Researcher: The target is bacterial serine acetyltransferase: MVIHARTEIGDNCLVGQGVTIGGKANLHKAPKIGNFVYMAAGSRIIGDITIGNNVVIGVNAVVNKSVPDNCVVAGIPAKIIKRDIDIMDYMDV

The starting nanobody, numbered sequentially along its chain, is: EVQLVESGGGLVKPGGSLRLSCAASGFTLSNKNVAWFRQAPGKEREFVSAIFGADRTKYADSVKGRFTISRDNAKNSLYLQMNSLRAEDTAVYYCAAATRSTILITVGAFDVWGQGTLVTVSS

Co-folded model of the target and the binder:
Amino acid sequence: MVIHARTEIGDNCLVGQGVTIGGKANLHKAPKIGNFVYMAAGSRIIGDITIGNNVVIGVNAVVNKSVPDNCVVAGIPAKIIKRDIDIMDYMDV
Amino acid sequence: EVQLVESGGGLVKPGGSLRLSCAASGFTLSNKNVAWFRQAPGKEREFVSAIFGADRTKYADSVKGRFTISRDNAKNSLYLQMNSLRAEDTAVYYCAAATRSTILITVGAFDVWGQGTLVTVSS
Repeated sequence: MVIHARTEIGDNCLVGQGVTIGGKANLHKAPKIGNFVYMAAGSRIIGDITIGNNVVIGVNAVVNKSVPDNCVVAGIPAKIIKRDIDIMDYMDV
Repeated sequence: EVQLVESGGGLVKPGGSLRLSCAASGFTLSNKNVAWFRQAPGKEREFVSAIFGADRTKYADSVKGRFTISRDNAKNSLYLQMNSLRAEDTAVYYCAAATRSTILITVGAFDVWGQGTLVTVSS
């Protein structure tokens, strides 16, 4: 797990194995991540962007644009693939 | 001293109701992840219900619609209202709280535990 020094991460986030959270070179800016964000294994969150609350980021996704609340994003580059979700439905025992 | 103490267990007939209480001392439950687990004889401790943060709740499929978790921040207490009780709900019920803010429902995610209260559902 590699996290930029200026990164902000909210409460009740899950950071999966191999996740990278980093800023853009030469800008000294880093992601701001809200509450209840599931960052699945291998995902990368990069740049001066904001991730909202109640968000699922898919395995190996590359997130380089801000993500609104209540959605699932996946892919390279990540796209919204589902809206109006509840992260509690994605957290199984 | 950090402590959770459960109460309200007992013997009840199938279809009946019980309300479990859990009082916290030495720390505040407000905005913490809090949960109920249960352990039937011969089985592993299993998740029943949780409140994550301020108000996000989760229920095990086996209790959904019959059990309601709630928290009273003024009394620093967690509750489980159990309705329509069945024999398979017989277990020791444990109150738990997490000092870490992560959304997991495994036993290992919770680091403060009560001693449990026995609920027996029997004819």

Modeller: All structures and binding changes here are computed predictions, not measurements.

Researcher: The binder's N33, in CDR1, hydrogen-bonds to the target's N12. Would I regret ordering N33Y?

Modeller: Probably; predicted binding gets worse. The variant has no reliable pose, but tyrosine may be too large to reproduce that bond.

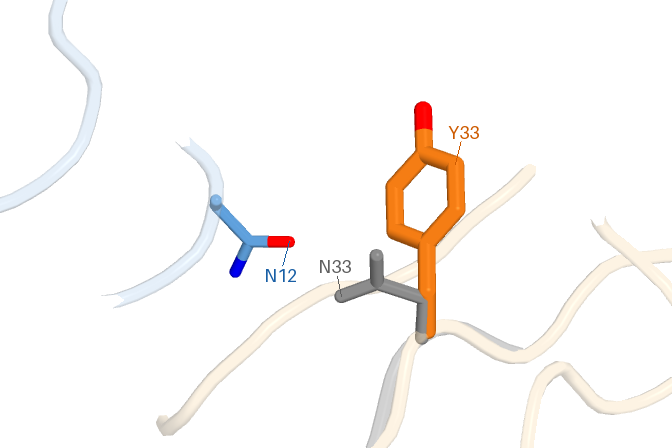
N33Y overlaid on the earlier pose near target N12, with the old side chain gray, the new one orange and target residues blue. Only one of the repeated predictions is pictured each time, with dashes for its possible hydrogen bonds; a bond that most other predictions lack is treated as absent in the text.

Researcher: F52 in CDR2 rests on target F36 and M88, while I103 in CDR3 touches those plus N12 and M91. Does F52L with I103Y hold the target more firmly?

Modeller: No, less firmly, by prediction, and its placement is uncertain. Shrinking one side chain and enlarging the other may spoil their shared hydrophobic fit.

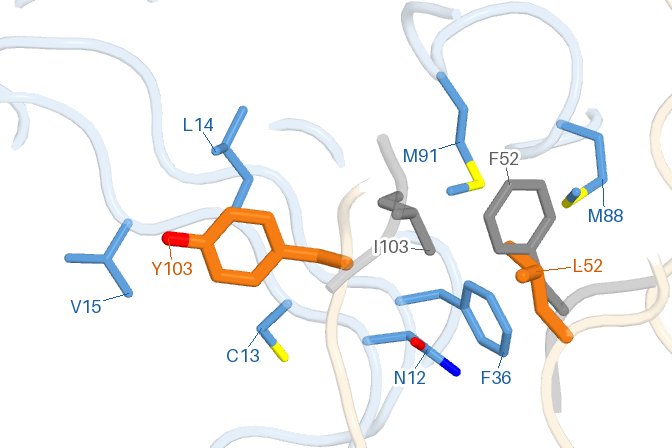
F52L and I103Y beside target N12, F36, M88 and M91.

Researcher: I only have budget for improvements. In CDR3, T102 makes a backbone hydrogen bond to target N12, and I105 touches target V93. Does T102S with I105Y qualify?

Modeller: It doesn't; predicted binding goes down. Without a trustworthy pose, this pair doesn't reveal which swap is responsible.

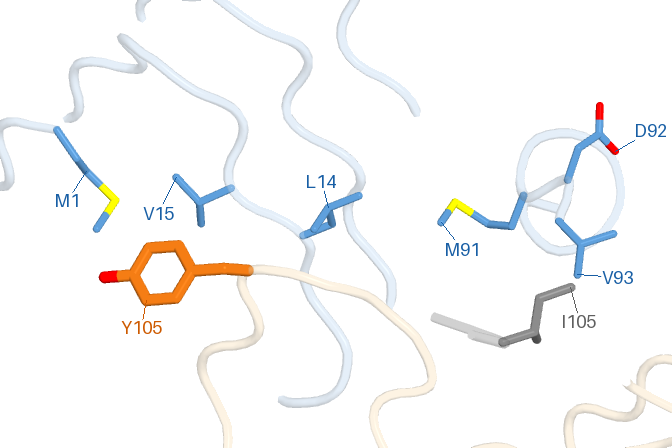
I105Y overlaid on the earlier pose near target L14, M91 and V93.

Researcher: G53 in CDR2 grazes target N12 and F36. S101 in CDR3 touches target D11 and bonds backbone to backbone with N12. Would I regret G53D with S101G?

Modeller: Probably; modelled binding is worse, with no dependable pose. Aspartate may crowd the space glycine leaves, or the new glycine may loosen CDR3.

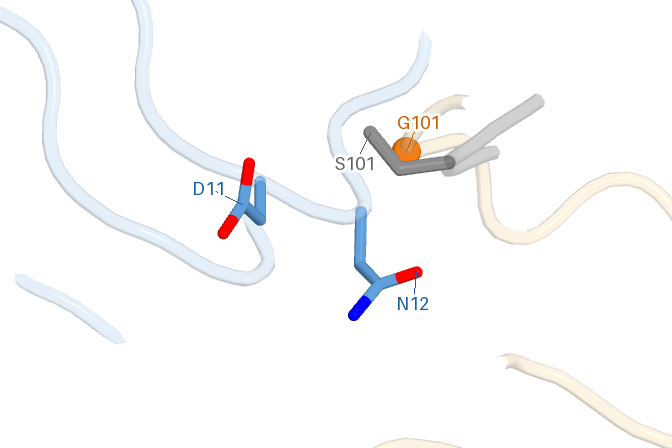
S101G beside target D11 and N12.

Researcher: R56 in CDR2 lies against target F36, N54 and M88 and forms a salt bridge with D86. Does R56N bind more firmly?

Modeller: No, it's predicted to bind less firmly. Its contacts are uncertain, but short, neutral asparagine probably cannot span the surface that arginine covers.

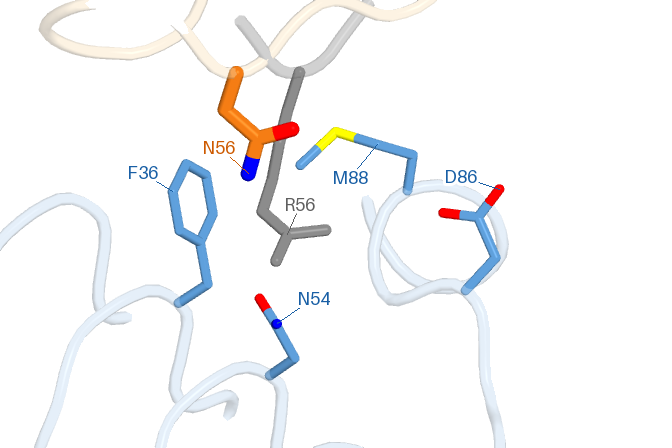
R56N with target F36, N54, D86 and M88.

Researcher: In CDR2, T57 brushes target M88, and K58 hydrogen-bonds to the backbone of target M88 and M91. Does T57V with K58I earn a place in my budget?

Modeller: It doesn't; predicted binding is about flat. V57 still brushes M88, I58 settles against target M91 and V93, and binder S101 gains a hydrogen bond to target D11. These gains may offset lysine's lost bonds.

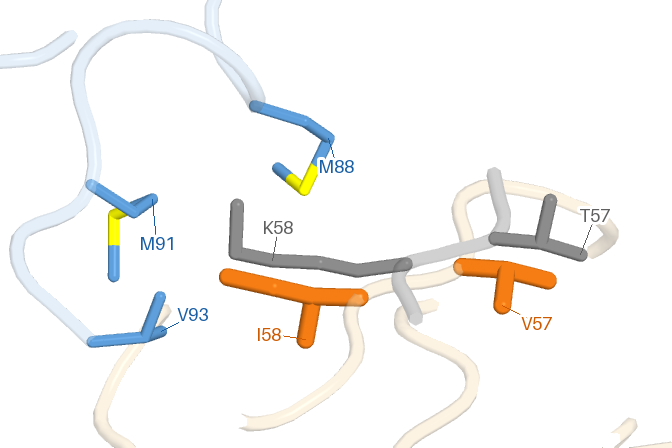
T57V and K58I beside target M88, M91 and V93.

Researcher: Back to binder G53, near target N12 and F36, and binder S101, against D11 and N12. Would G53Q with S101T be a regrettable order?

Modeller: Probably; computed binding worsens, and no clear pose emerges. Both swaps add bulk near the target's N12 loop, where room may be limited.

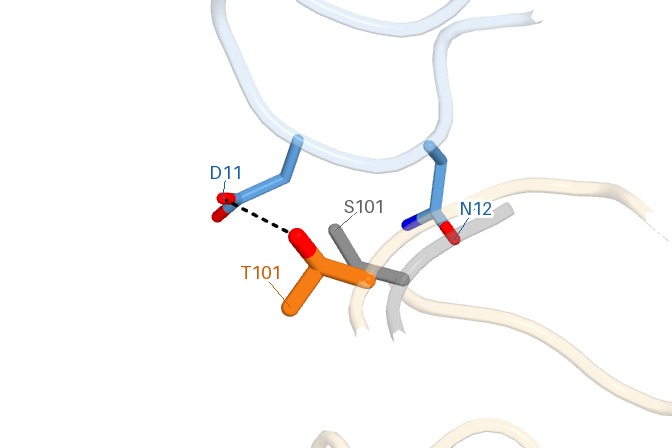
S101T beside target D11 and N12.

Researcher: Does T102S alone, at the binder residue with a backbone bond to target N12, give a firmer hold?

Modeller: No, the predicted hold is about as firm, so we keep the starting design. Serine preserves the bond, and threonine's methyl seems dispensable. That points to I105Y as the likely problem in the earlier pair.

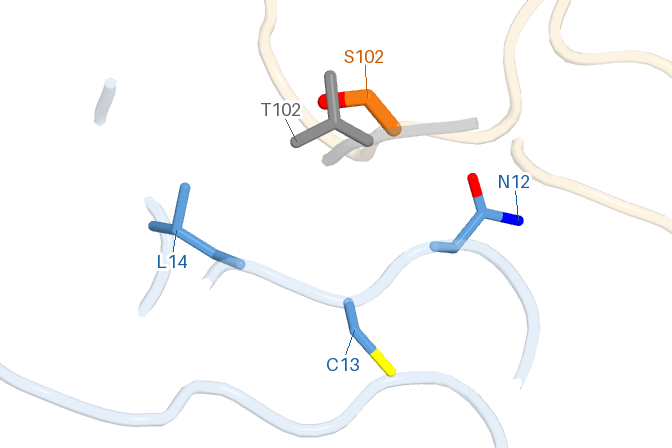
T102S with target N12, C13 and L14.

Researcher: Binder S101 meets target D11 and N12, and binder I103 sits against N12, F36, M88 and M91. Is S101N with I103L worth funding?

Modeller: It is; predicted binding rises sharply, making this the best design so far. N101 keeps the backbone bond with N12. L103 touches target N12, C13, F36, I87 and M91, and its backbone bonds with that of C13. Binder F52 adds packing against N12 and M91, and binder K58 reaches target V93, though T102 loses its bond to N12.

Leucine branches farther from the backbone than isoleucine, which may let CDR3 sit closer to the target loop. This variant can't separate the two swaps, however.

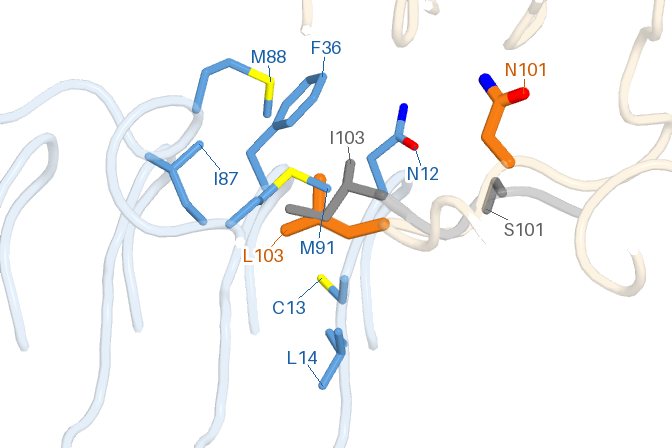
S101N and I103L among target N12, C13, F36, I87 and M91.

Researcher: With both carried forward, L104 in CDR3 touches target L14. Would I regret L104R?

Modeller: No, it improves predicted binding, and we keep it. R104 still lies against L14. Binder N101 gains a hydrogen bond to target D11, while binder R56 loses its salt bridge to D86. Arginine's hydrocarbon stem may preserve the packing while its tip faces water, but the contacts don't clearly explain the gain.

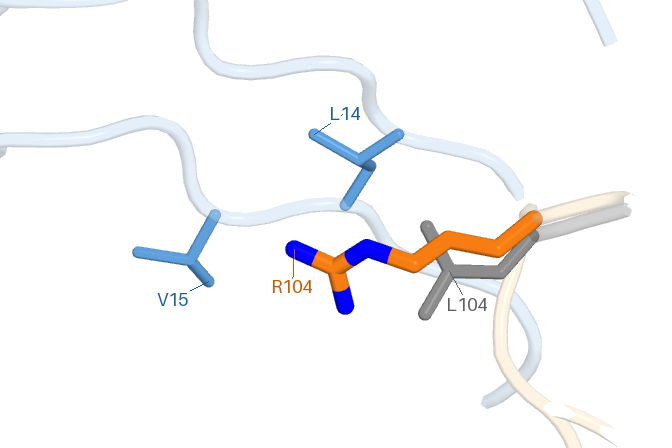
L104R beside target L14 and V15.

Researcher: Binder N101 now bonds to target D11, while L103 bonds with target C13 and nestles among N12, L14, F36, I87 and M91. Does N101S with L103M bind more firmly?

Modeller: No, less firmly in the prediction. M103 packs broadly, adding target M88, and the binder regains R56's salt bridge and T102's backbone bond. But the C13 bond and F52's contact with N12 disappear, suggesting that a close fit to this loop matters more than extra contacts.

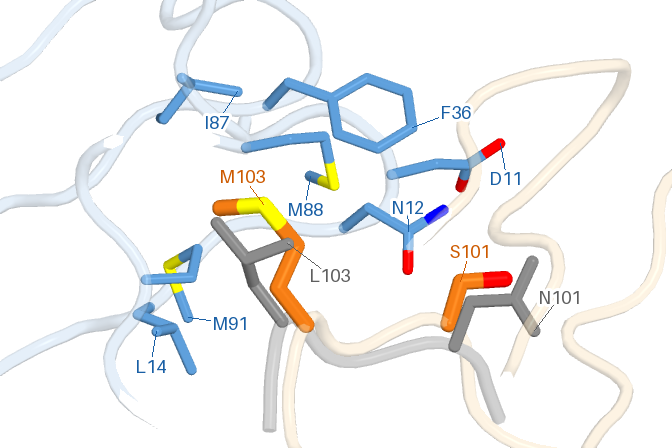
N101S and L103M with target D11, N12, F36, M88 and M91.

Researcher: Y59 in CDR2 has no steady contact with the target, and binder I105 touches target V93. Does Y59H with I105A make my budget?

Modeller: It does; computed binding goes up, and both swaps join the best design so far. H59 only grazes V93, and A105 lightly meets target M91 and V93. Less bulk at 105 may ease the fit, consistent with the suspicion about tyrosine there, but neither swap is isolated.

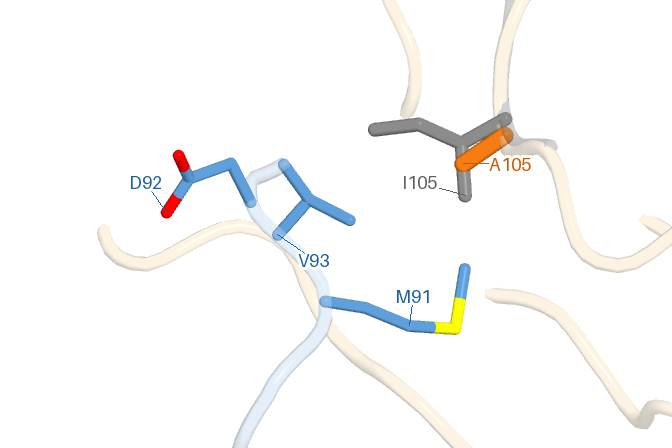
I105A near target M91, D92 and V93.

Researcher: Binder F52 now covers target N12, F36, M88 and M91, and binder R104 rests on L14. Would I be sorry to order F52S with R104D?

Modeller: Probably; predicted binding gets far worse, with no reliable pose. Serine removes a ring from a hydrophobic patch, and aspartate puts a short, charged group beside a leucine. Either could be costly.

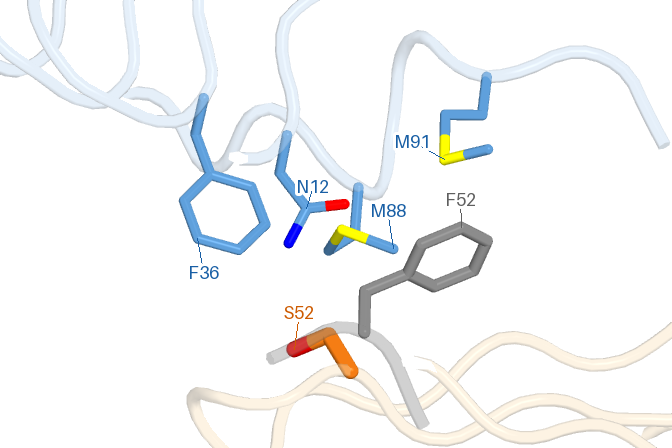
F52S overlaid on the earlier pose near target N12, F36, M88 and M91.

Researcher: Binder R56 touches target F36 and M88 and now hydrogen-bonds to N54. Binder L103 bonds with C13 and touches N12, F36, I87 and M91. Does R56G with L103M tighten the hold?

Modeller: No, the modelled hold is far weaker. G56 scarcely reaches M88. M103 extends to target V37 and Y38, and its backbone bond moves to target D92, which also forms a salt bridge with binder R104. Binder N101 loses its backbone bond with N12, and F52 loses N12 and M88. CDR3 seems to shift while CDR2 gives up packing.

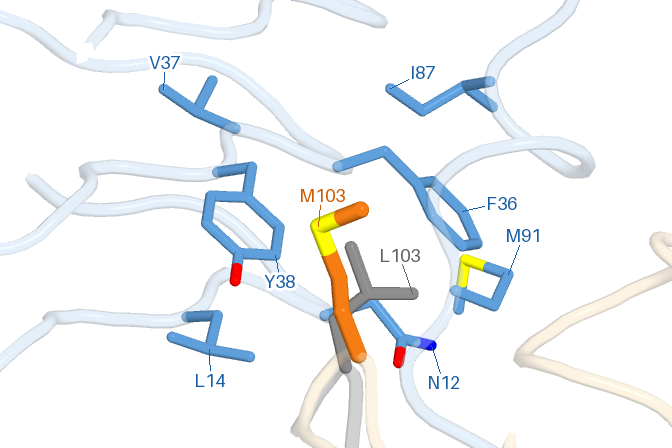
L103M among target F36, V37, Y38, I87 and M91.

Researcher: Take binder L103 again, between target C13 and the patch around F36, and binder R104, on L14. Does L103Y with R104M justify the expense?

Modeller: It doesn't; predicted binding falls steeply. Y103 touches target N12, L14, F36, M88, M91 and V93 but lacks the C13 bond and the I87 contact, and M104 finds no steady partner. The ring may be too large for leucine's niche, though either swap could contribute.

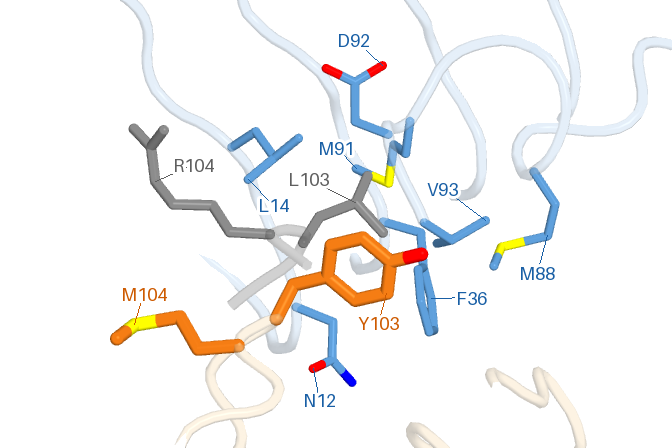
L103Y and R104M with target N12, L14, F36, M91 and V93.

Researcher: Binder N33 bonds to target N12, and binder R56 spans F36, N54 and M88. Would I regret N33Q with R56E?

Modeller: Probably; binding is expected to be far worse, and the pose is uncertain. Glutamine may overshoot N12, while glutamate may be repelled by target D86.

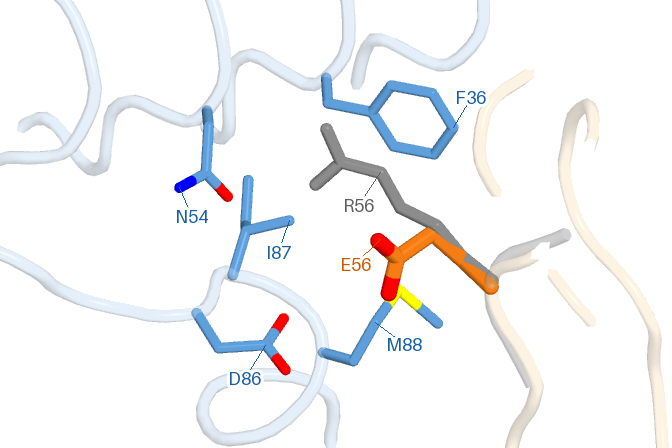
R56E overlaid on the earlier pose near target F36, N54, D86 and M88.

Researcher: Binder L103 has its backbone bond with target C13 and reaches I87. Does reverting it alone, L103I, bind more firmly?

Modeller: No, far less firmly, by prediction. I103 bonds to target N12 instead of C13 and touches M88 instead of I87. Binder F52 loses N12 and M91, and framework F47 loses target V93, although R56's salt bridge returns. This isolates position 103: the side chains are isomers, so branching is the likely cause.

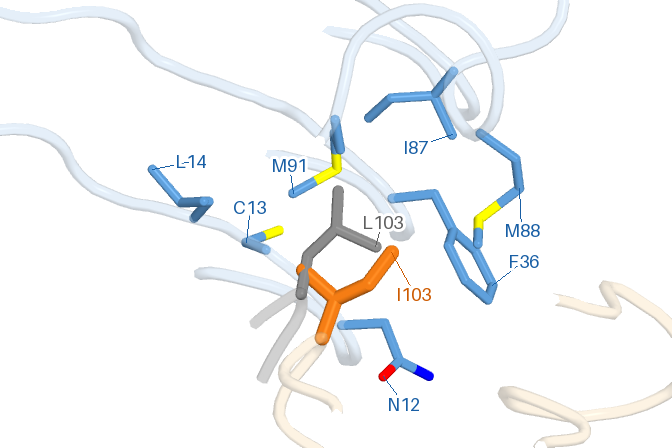
L103I among target N12, C13, F36, I87 and M88.

Researcher: Binder R56 lies along target F36 and M88 and bonds to N54. Does R56F qualify for an order?

Modeller: It doesn't; computed binding drops a long way. F56 still touches F36 and M88 but loses N54 entirely, while binder N101 adds packing against N12. Hydrophobic contact alone seems insufficient without arginine's reach and polar tip.

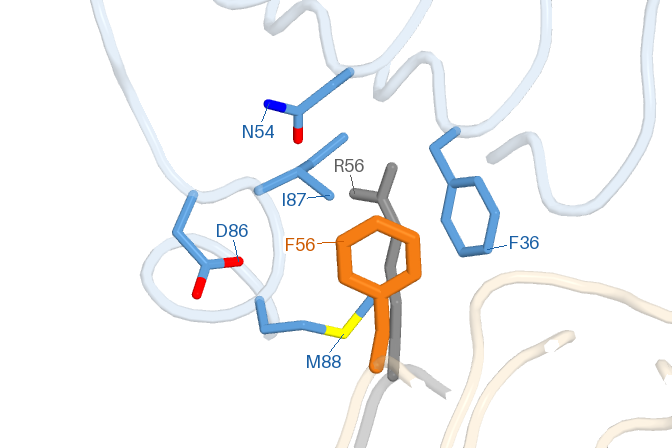
R56F beside target F36, N54, D86 and M88.

Researcher: Binder R104 touches target L14. Is R104W something I'd regret?

Modeller: Probably; predicted binding is much worse. W104 spreads over target N12, L14, F36, M88 and M91 and bonds to the backbones of C13 and D92. Meanwhile, binder L103 loses its own C13 bond, and F52 loses N12 and M91. Tryptophan appears to compete with its neighbours for the same site.

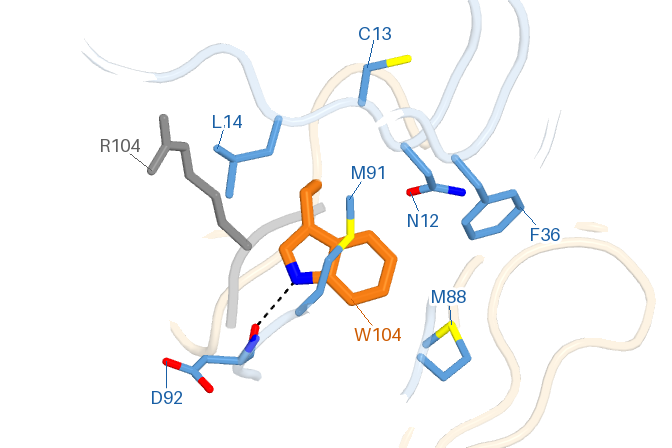
R104W among target C13, L14, F36, M91 and D92.

Researcher: Which design is best overall?

Modeller: The one carrying Y59H, S101N, I103L, L104R and I105A. It has a confidently modelled interface and is predicted to bind far better than the start: EVQLVESGGGLVKPGGSLRLSCAASGFTLSNKNVAWFRQAPGKEREFVSAIFGADRTKHADSVKGRFTISRDNAKNSLYLQMNSLRAEDTAVYYCAAATRNTLRATVGAFDVWGQGTLVTVSS

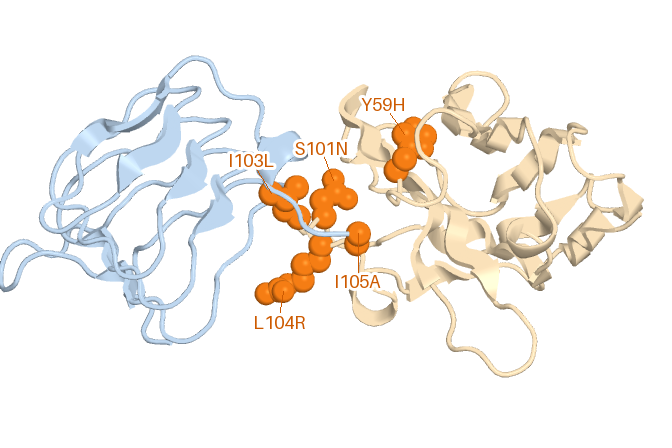
The final complex, with the target pale blue, the binder pale orange and side chains that differ from the start as orange spheres.

Researcher: What does this target want from a binder?

Modeller: The predictions favor backbone pairing with the target loop at N12 and C13, alongside packing against F36, helical I87 and M88, and M91. In CDR3, N101 and L103 supply that pairing, and leucine at 103 is strongly preferred to isoleucine. Arginine suits 104, against target L14, and a small residue at 105 may help.

In CDR2, they favor keeping aromatic F52 over the hydrophobic patch and long, polar-tipped R56 reaching target N54. Binder N33 bonds to target N12, while binder F47 and K58 meet V93. Binder positions 57, 58 and 102 tolerate the swaps tried.

They argue against tyrosine at 33, asparagine or phenylalanine at 56, and tryptophan at 104. Paired swaps also cast doubt on enlarging G53, shrinking F52, and putting methionine or tyrosine at 103. Above all, they disfavor extra contacts that come at the cost of L103's fit against target C13.